Scientist: The target is the chemotaxis protein CheY from Aquisphaera: MSKTVVHADDSAAVRHWVSQQLGEMDLKVLSVPDGEAALRLLRDAPCDLLLTDLEMPNLDGLALVAAVRGLPSRRFMPVLVLSSHQPDEFEPHRRQGVTGWMVKPIDPEHLRRWIRRVLAG

The starting design is a 93-residue minibinder: SQAEVGLRRVEEMLRGLEEATLGDLRQMLKNIHANVELNEFSEAVKERFRQRIRAIRERAAGLGPEEAERYMRRKIREVLEALRRQLRELIRQ

Computed backbone of the complex, before any changes:
């Protein structure tokens, strides 16, 4: 059974690139352009992993993570931030709920390996 | 740092552990695995955690839901406490 990943990023190029990297992994990838669209999916659909950028219109990535953690079935779902910024650029409490952080540009083999291991099981 | 992100998440999971459902516990195990793989632990440390995670999954699969929940809560607490110690060591370096 395929695992489901929701990917939120306001860059069409990044959404396409990530979709290509994950397309060979027997995953269902639901790509959305902003945090509001991601939150709508996460209320209504199964999801095993959220990948999110930070700077997005309508609902930014950290606000998205906070909203997701308010959902009863999503308190501990893995969330990976993919960002051009280092985590040290934000206070620790602002990063609450984040499982992991990868700084762009992303090594495609590293991303695939991480996702494979996180979703194993 | 990545270790500080991981440490905060581990502490959040420890705080939520007592009321965690079996579904929550399975998600926590995925978070633990993610934390282990994304941080700059030695390969020996990573392999130790991988083995513990695998053992928890295998044992829980042989249990009914209520027994799996009790077993997983206990074992996940132990793993989270160990991971917290390892993350603190990374930060101290």
């Amino acid at each position: 059974m395929s695992k489901t990943v929701v990917h939120a990023d306001d860059s069409a190029a990044v959404r396409h690139w990530v979709s290509q990297q994950l397309g060979e992994m027997d995953l269902k990838v639901l790509s959305v352009p902003d945090g509001e669209a991601a939150l709508r999916l996460l209320r209504d659909a199964p999801c095993d992993l959220l990948l999110t950028d930070l700077e997005m219109p309508n609902l930014d990535g950290l606000a998205l993570v906070a909203a997701v953690r308010g959902l009863p079935s999503r308190r501990f779902m893995p969330v990976l931030v993919l960002s051009s910024h280092q985590p040290d650029e934000f206070e620790p409490h602002r990063r609450q709920g984040v499982t992991g952080w990868m700084v762009k540009p992303i090594d495609p083999e590293h991303l695939r390996r991480w996702i494979r291991r996180v979703l194993a099981g | 740092s990545q270790a500080e992100v991981g440490l905060r998440r581990v502490e959040e999971m420890l705080r939520g552990l007592e009321e965690a459902t079996l579904g929550d516990l399975r998600q926590m195990l995925k978070n633990i695995h993610a934390n282990v793989e994304l941080n700059e632990f030695s390969e020996a440390v990573k392999e130790r955690f991988r083995q513990r995670i695998r053992a928890i999954r295998e044992r829980a699969a042989g249990l009914g839901p209520e027994e799996a929940e009790r077993y997983m809560r206990r074992k996940i607490r132990e793993v989270l406490e160990a991971l917290r110690r390892q993350l603190r060591e990374l930060i101290r370096q």

Where do they meet?

Colleague: Mainly the binder's first two helices lie against the target loops carrying Arg75, Phe76 and Gln96 to Thr99, and against the C-terminal helix bearing Trp114 and Val118. The complexes are models, so every binding outcome is computed rather than measured. Each round mutates the best binder so far, the parent, and is compared with it.

Scientist: The first round is Asp24Gly, in helix 2, where the aspartate rests against target Phe76. What happens?

Colleague: It ranks far lower, and the variant cannot be placed on the target with confidence. Glycine removes the side chain that meets the ring, and its flexibility may also loosen the helix.

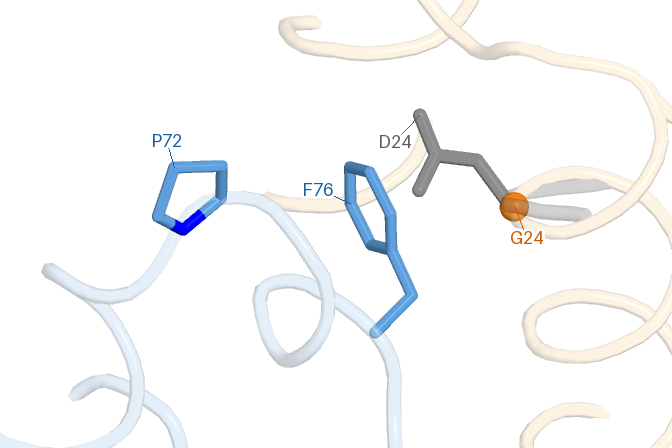
Asp24Gly laid onto the parent's pose near target Pro72 and Phe76, with the old side chain gray, the new residue orange and target residues blue. In every panel, a dashed line is a polar contact in that particular model; the discussion ignores those that don't recur across predictions.

Scientist: And Arg57Tyr? That helix 3 arginine touches the target's terminal Gly121.

Colleague: The ranking is about the same, so the parent stays. Tyrosine touches Gly121 too, suggesting that this peripheral contact does not need a positive charge.

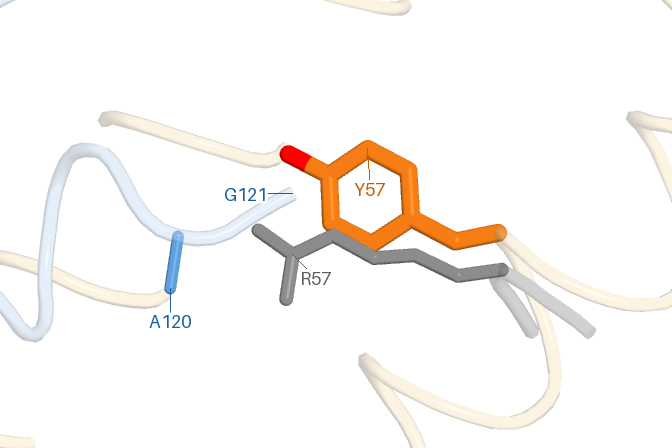
Arg57Tyr beside target Ala120 and Gly121.

Scientist: In helix 1, Arg8 hydrogen-bonds to the backbone of target Pro92 and lies against Pro92 and Gln96. What does Arg8Gln do?

Colleague: It is predicted to improve binding and becomes the parent. Glutamine keeps both interactions with Pro92, and trades the Gln96 contact for packing and a hydrogen bond with target Arg95. A neutral amide probably suits that positive neighbor better than another arginine does.

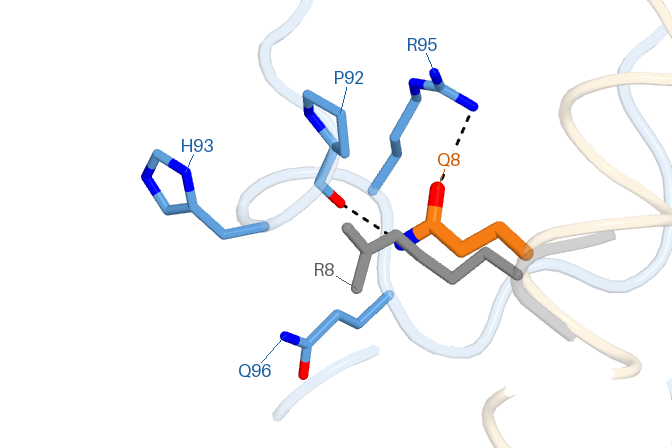
Arg8Gln with target Pro92, His93, Arg95 and Gln96.

Scientist: What about Glu67Ala, in helix 4, where the glutamate has no lasting contact with the target?

Colleague: Predicted binding is essentially unchanged. Alanine makes no steady contact either, as fits a position away from the interface, and it is not kept.

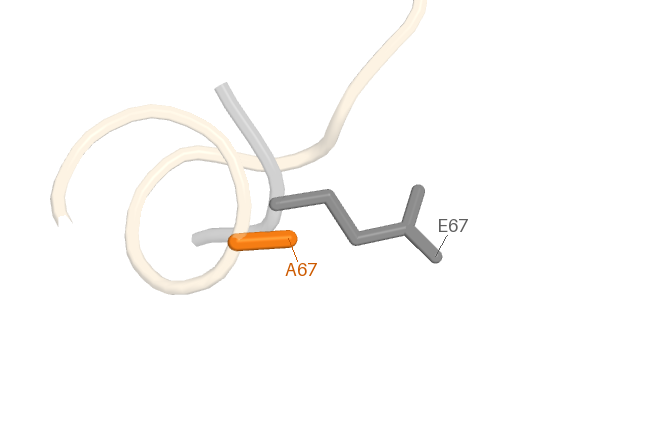
Glu67Ala, with no target residue near enough to draw.

Scientist: Leu38, in helix 2, sits against target Trp114 and Val118. How does Leu38Ile fare?

Colleague: It is predicted to impair binding severely. Isoleucine still meets Trp114 but loses Val118, while binder Gln2 and Val5 also lose contacts. The two side chains are isomers, so shape is the likely issue: branching next to the backbone may fit this hydrophobic patch poorly.

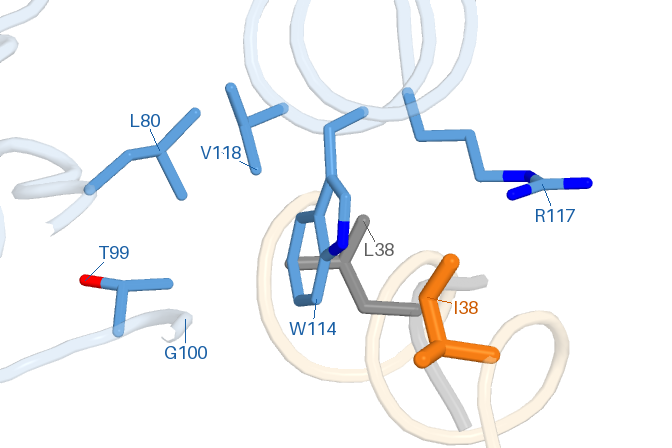
Leu38Ile among target Leu80, Thr99, Gly100, Trp114, Arg117 and Val118.

Scientist: Then comes Glu66Ala, at another helix 4 glutamate without a steady partner on the target.

Colleague: It ranks level with the parent, which is retained. Alanine gains no contact, so this charge seems to matter little to the interface.

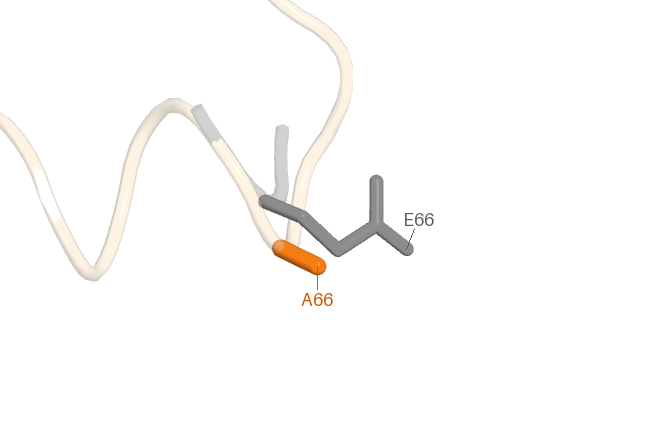
Glu66Ala, with no target residue within drawing range.

Scientist: Glu19, in the loop between the first two helices, only grazes target Arg75. What comes of Glu19Asp?

Colleague: This one ranks higher and joins Arg8Gln in the parent. Aspartate forms a salt bridge with Arg75. The charge is the same, so the shorter, less flexible side chain probably holds its carboxylate in a better place.

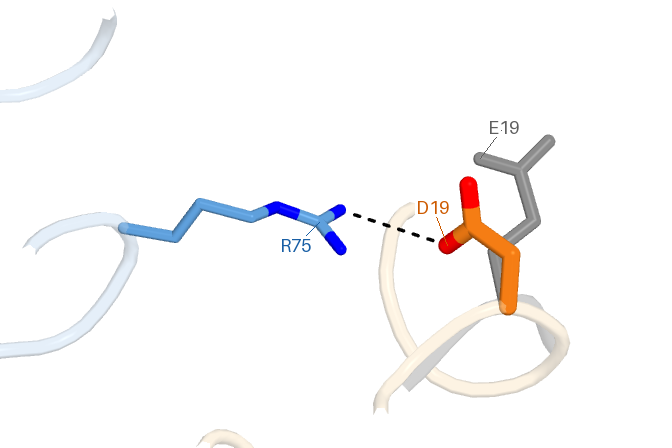
Glu19Asp next to target Arg75.

Scientist: Back in helix 2, Ala34 nestles against target Val118. What about Ala34Glu?

Colleague: It ranks much lower, and no reliable binding arrangement emerges. The target is largely hydrophobic here, so a longer, charged side chain would probably be crowded and poorly solvated.

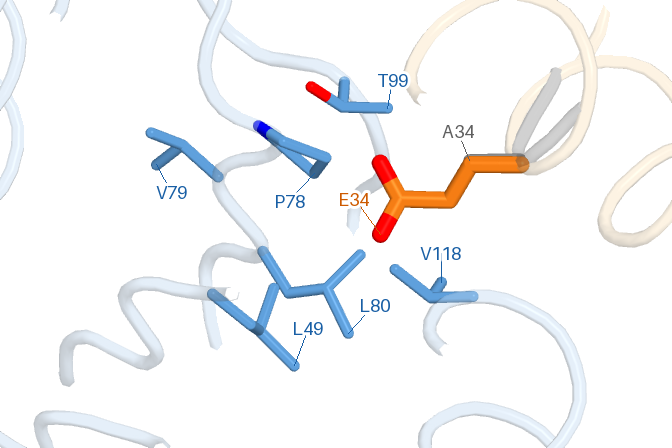
Ala34Glu laid onto the parent's pose among target Leu49, Pro78, Val79, Leu80, Thr99 and Val118.

Scientist: Leu38Phe puts a ring where leucine meets target Trp114 and Val118. What is the prediction?

Colleague: It is predicted to impair binding, though less than isoleucine. The ring touches target Gly100, Trp101, Met102 and Trp114 but leaves Val118, and binder Gln2 and Gln27 lose backbone hydrogen bonds to the target. Both replacements give up Val118, which suggests that leucine's fit matters more than extra hydrophobic surface.

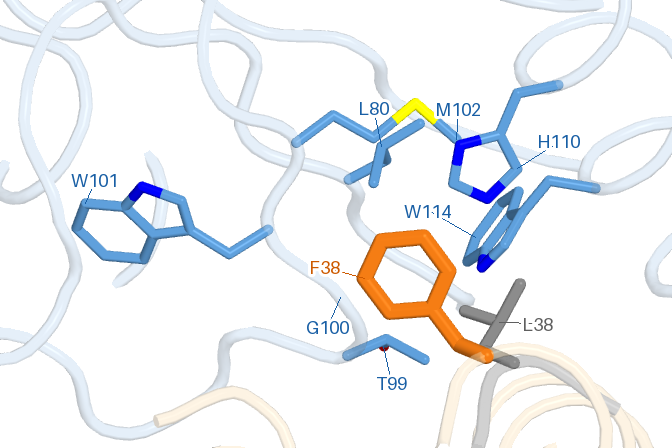
Leu38Phe among target Leu80, Thr99, Gly100, Trp101, Met102, His110 and Trp114.

Scientist: At the start of helix 1, Gln2 hydrogen-bonds to the backbone of target Thr99 and Trp101 and touches Trp114. And Gln2Arg?

Colleague: Predicted binding is greatly impaired. Arginine merely brushes target Pro87 and Trp101, and those hydrogen bonds disappear. Glutamine's amide can both donate and accept, which probably suits this stretch of backbone, whereas arginine's side chain is longer and only donates.

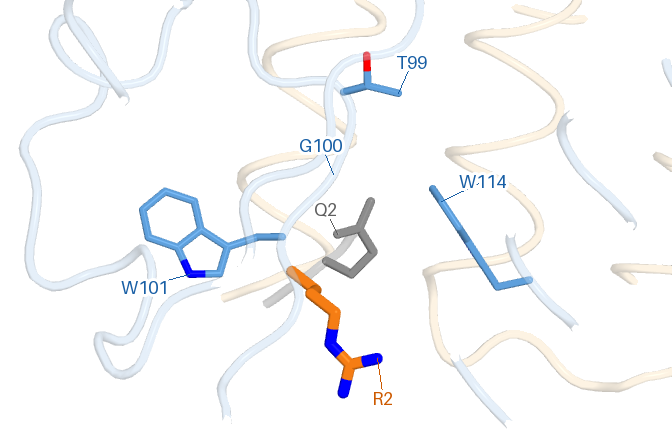
Gln2Arg near target Thr99, Gly100, Trp101 and Trp114.

Scientist: Asn31, in helix 2, hydrogen-bonds to the backbone of target Phe76 and to Thr99, which it also lies against. How does Asn31His compare?

Colleague: It ranks far below the parent. Yet histidine makes the same interactions, so the contacts do not explain the drop.

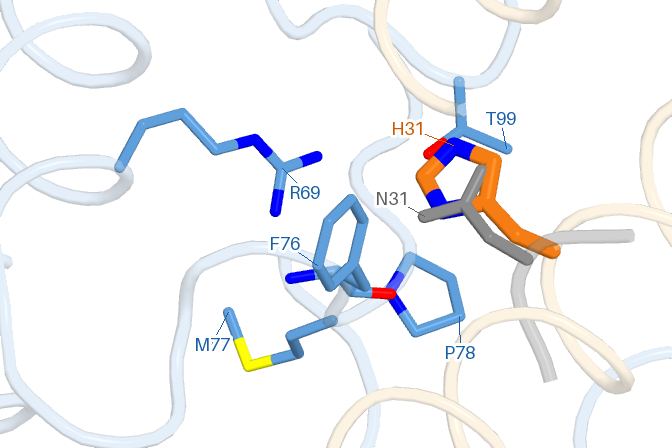
Asn31His with target Arg69, Phe76, Met77, Pro78 and Thr99.

Scientist: Arg9, in helix 1, is close to the like charge of target Arg69, hydrogen-bonds to the Arg75 backbone and touches Gly97. What does Arg9Leu do?

Colleague: It is predicted to impair binding. Leucine removes the like-charge pairing and lies along target Gly97, Val98 and Thr99, but its side chain cannot hydrogen-bond. The link to the Arg75 backbone may be worth more than the repulsion costs.

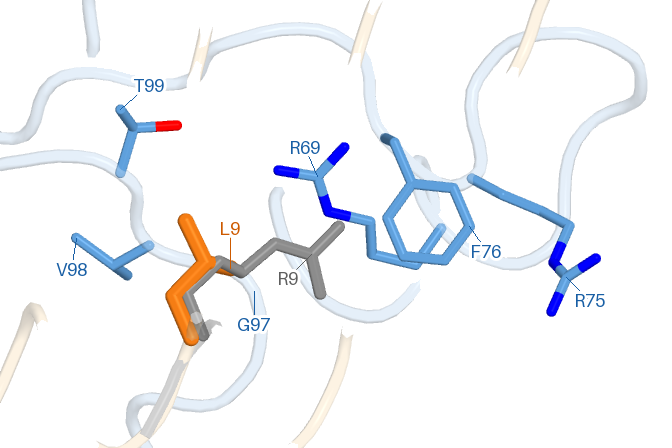
Arg9Leu with target Arg69, Arg75, Phe76, Gly97, Val98 and Thr99.

Scientist: One helical turn along is Glu12Asn. The glutamate rests on target Gln96 and hydrogen-bonds to the Gly97 backbone.

Colleague: That ranks far lower, with no dependable model of how the two chains meet. Asparagine is shorter and neutral, so it may fail to reach that backbone, though length and charge cannot be separated here.

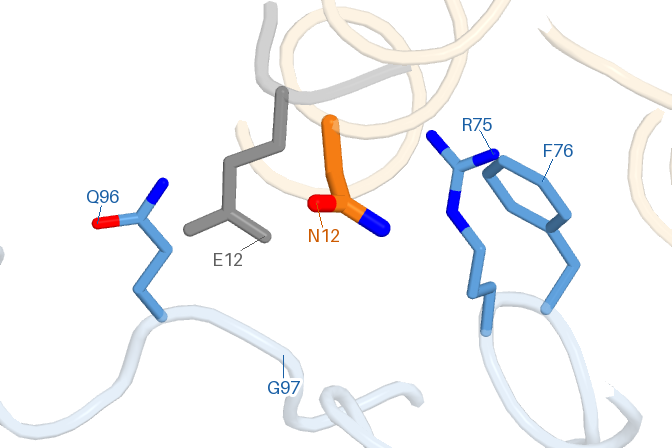
Glu12Asn near target Arg75, Phe76, Gln96 and Gly97.

Scientist: What about Asn31Glu, replacing the asparagine that bonds to target Thr99 and the Phe76 backbone?

Colleague: It is predicted to improve binding and is carried forward. Glutamate gives up the Phe76 backbone bond but keeps the one to Thr99, lies against Phe76, Met77 and Thr99, and forms a salt bridge with target Arg69. Binder Ala34 and Leu38 gain packing too, although Gln27 loses backbone bonds to the target. The likely advantage is a negative charge that reaches Arg69, which neither asparagine nor histidine supplies.

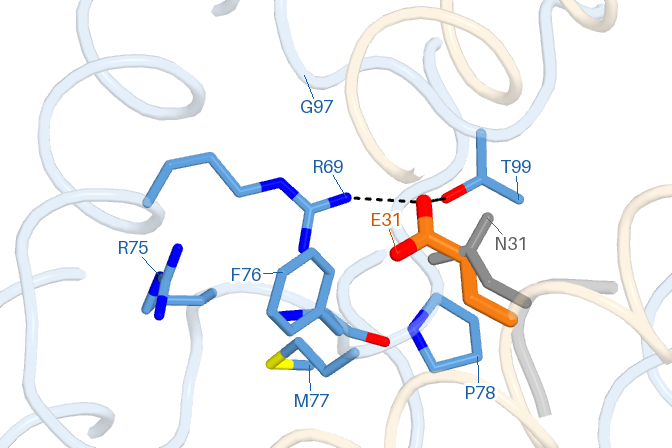
Asn31Glu with target Arg69, Arg75, Phe76, Met77, Pro78, Gly97 and Thr99.

Scientist: At the binder's N-terminus, Ser1 only skims target Pro87. How does Ser1Gly do?

Colleague: The ranking hardly moves, and the parent stands. Glycine skims Pro87 as well, so the serine hydroxyl appears to add little.

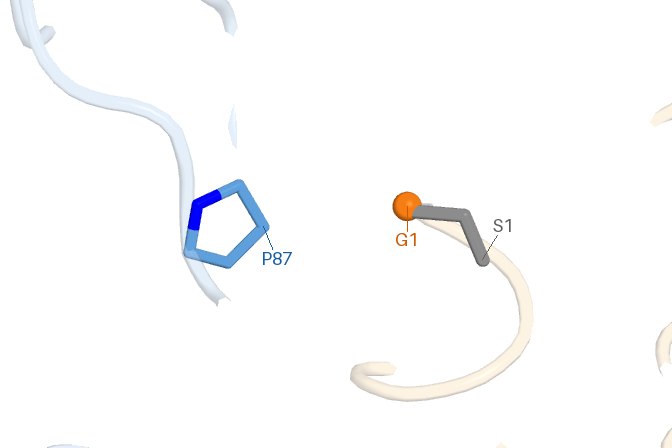
Ser1Gly beside target Pro87.

Scientist: And Ser1Gln, a longer side chain at that same light contact with Pro87?

Colleague: It ranks about the same and is not adopted. Glutamine makes only glancing contact with target Gln86 and Pro87. This end of the chain is probably too loosely engaged for size to matter.

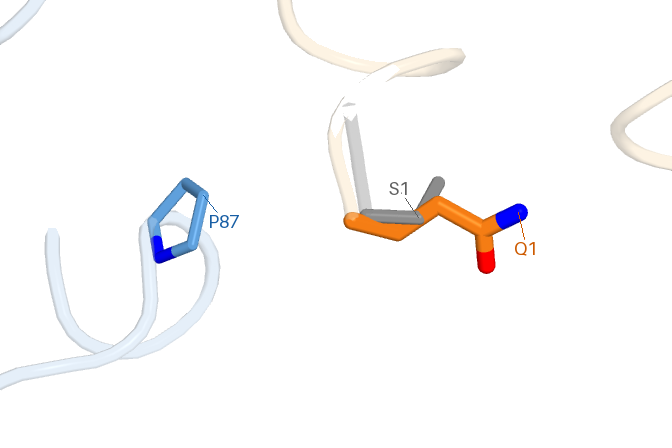
Ser1Gln beside target Pro87.

Scientist: In the current parent, Arg9 still sits near target Arg69 and bonds to the Arg75 backbone, and it touches both Gly97 and Val98. What of Arg9Tyr?

Colleague: It is predicted to impair binding sharply. Tyrosine hydrogen-bonds to Arg69 and keeps Gly97, but loses Val98 and the Arg75 backbone, while binder Glu31, Ala34 and Leu38 each lose some packing. A bond to Arg69 apparently cannot replace what arginine provides.

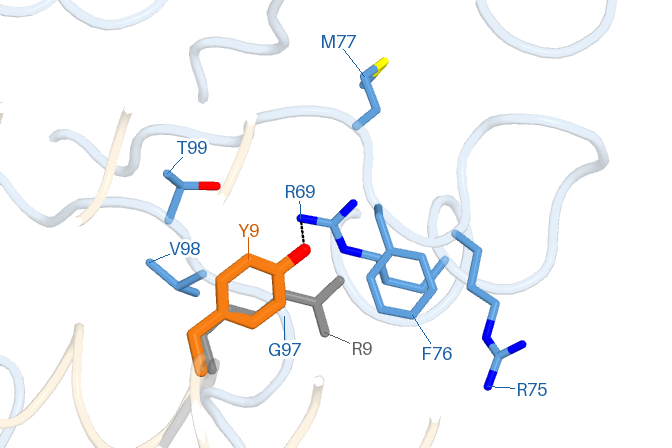
Arg9Tyr with target Arg69, Arg75, Phe76, Met77, Gly97, Val98 and Thr99.

Scientist: Arg9Ser puts a small polar residue in place of that same arginine. How does it rank?

Colleague: Far lower. Serine is left with a faint contact to target Val98. Leucine, tyrosine and serine all remove the like charge, and all lose the Arg75 backbone bond, which points to arginine's long reach and hydrogen-bond donation as the useful features.

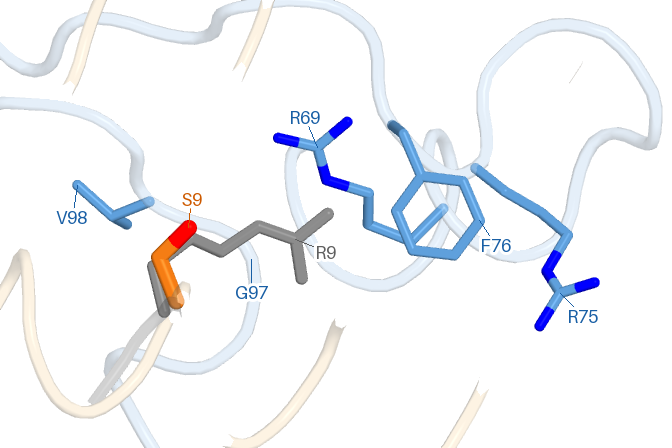
Arg9Ser with target Arg69, Arg75, Phe76, Gly97 and Val98.

Scientist: Glu31 pairs with target Arg69, bonds to Thr99 and lies against Phe76, Met77 and Thr99. What happens with Glu31Pro?

Colleague: It ranks lower, so glutamate stays. Proline keeps only the Phe76 contact, losing the salt bridge and the hydrogen bond. Lacking a backbone NH, it may also distort helix 2.

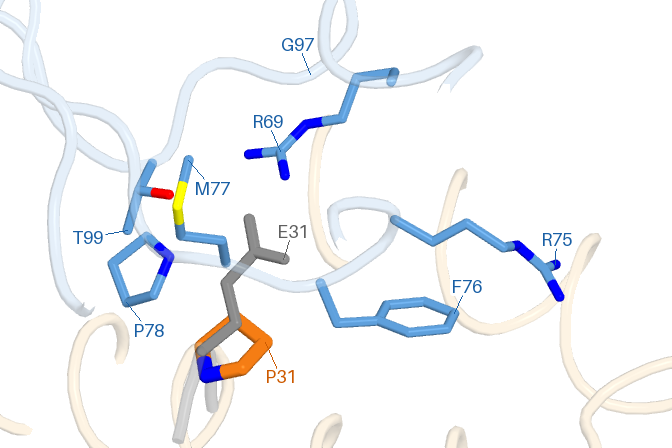
Glu31Pro with target Arg69, Arg75, Phe76, Met77, Pro78, Gly97 and Thr99.

Scientist: Which design comes out best overall?

Colleague: The one carrying Arg8Gln + Glu19Asp + Asn31Glu. It ranks far higher than the starting design, with a confidently predicted interface, although whether it really binds is unknown.

Its sequence is: SQAEVGLQRVEEMLRGLEDATLGDLRQMLKEIHANVELNEFSEAVKERFRQRIRAIRERAAGLGPEEAERYMRRKIREVLEALRRQLRELIRQ

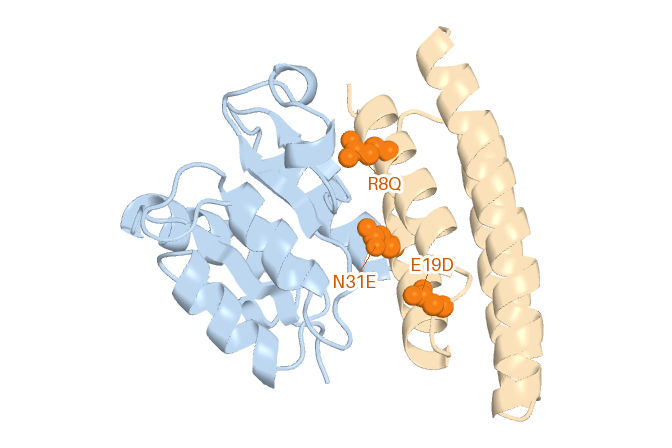
The whole final complex, with the target pale blue, the binder pale orange and the side chains that differ from the start as orange spheres.

Scientist: So what does this target want from a binder?

Colleague: The predictions favor side chains that complement its arginines: at binder position 31 a glutamate for Arg69, at 19 an aspartate for Arg75, and at 8 a neutral glutamine for Arg95. They also favor long polar side chains that reach the target's backbone: binder Gln2 to Thr99 and Trp101, binder Glu12 to Gly97, and binder Arg9 to Arg75, despite the like charge nearby.

For packing, they favor a small residue at binder position 34, against target Pro78 and Val118, and leucine at 38, against Leu80, Trp114 and Val118. Binder Asp24 is worth keeping too: in the final model it pairs with target Arg75 and gathers around Phe76 with binder Met13, Gln27, Met28 and Glu31, though positions 13, 27 and 28 are untested.

The models disfavor replacing those backbone-binding residues, as well as glycine at 24, histidine or proline at 31, a bulky acid at 34, and isoleucine or phenylalanine at 38. Binder positions 1, 57, 66 and 67 tolerate the mutations tried but show no predicted gain.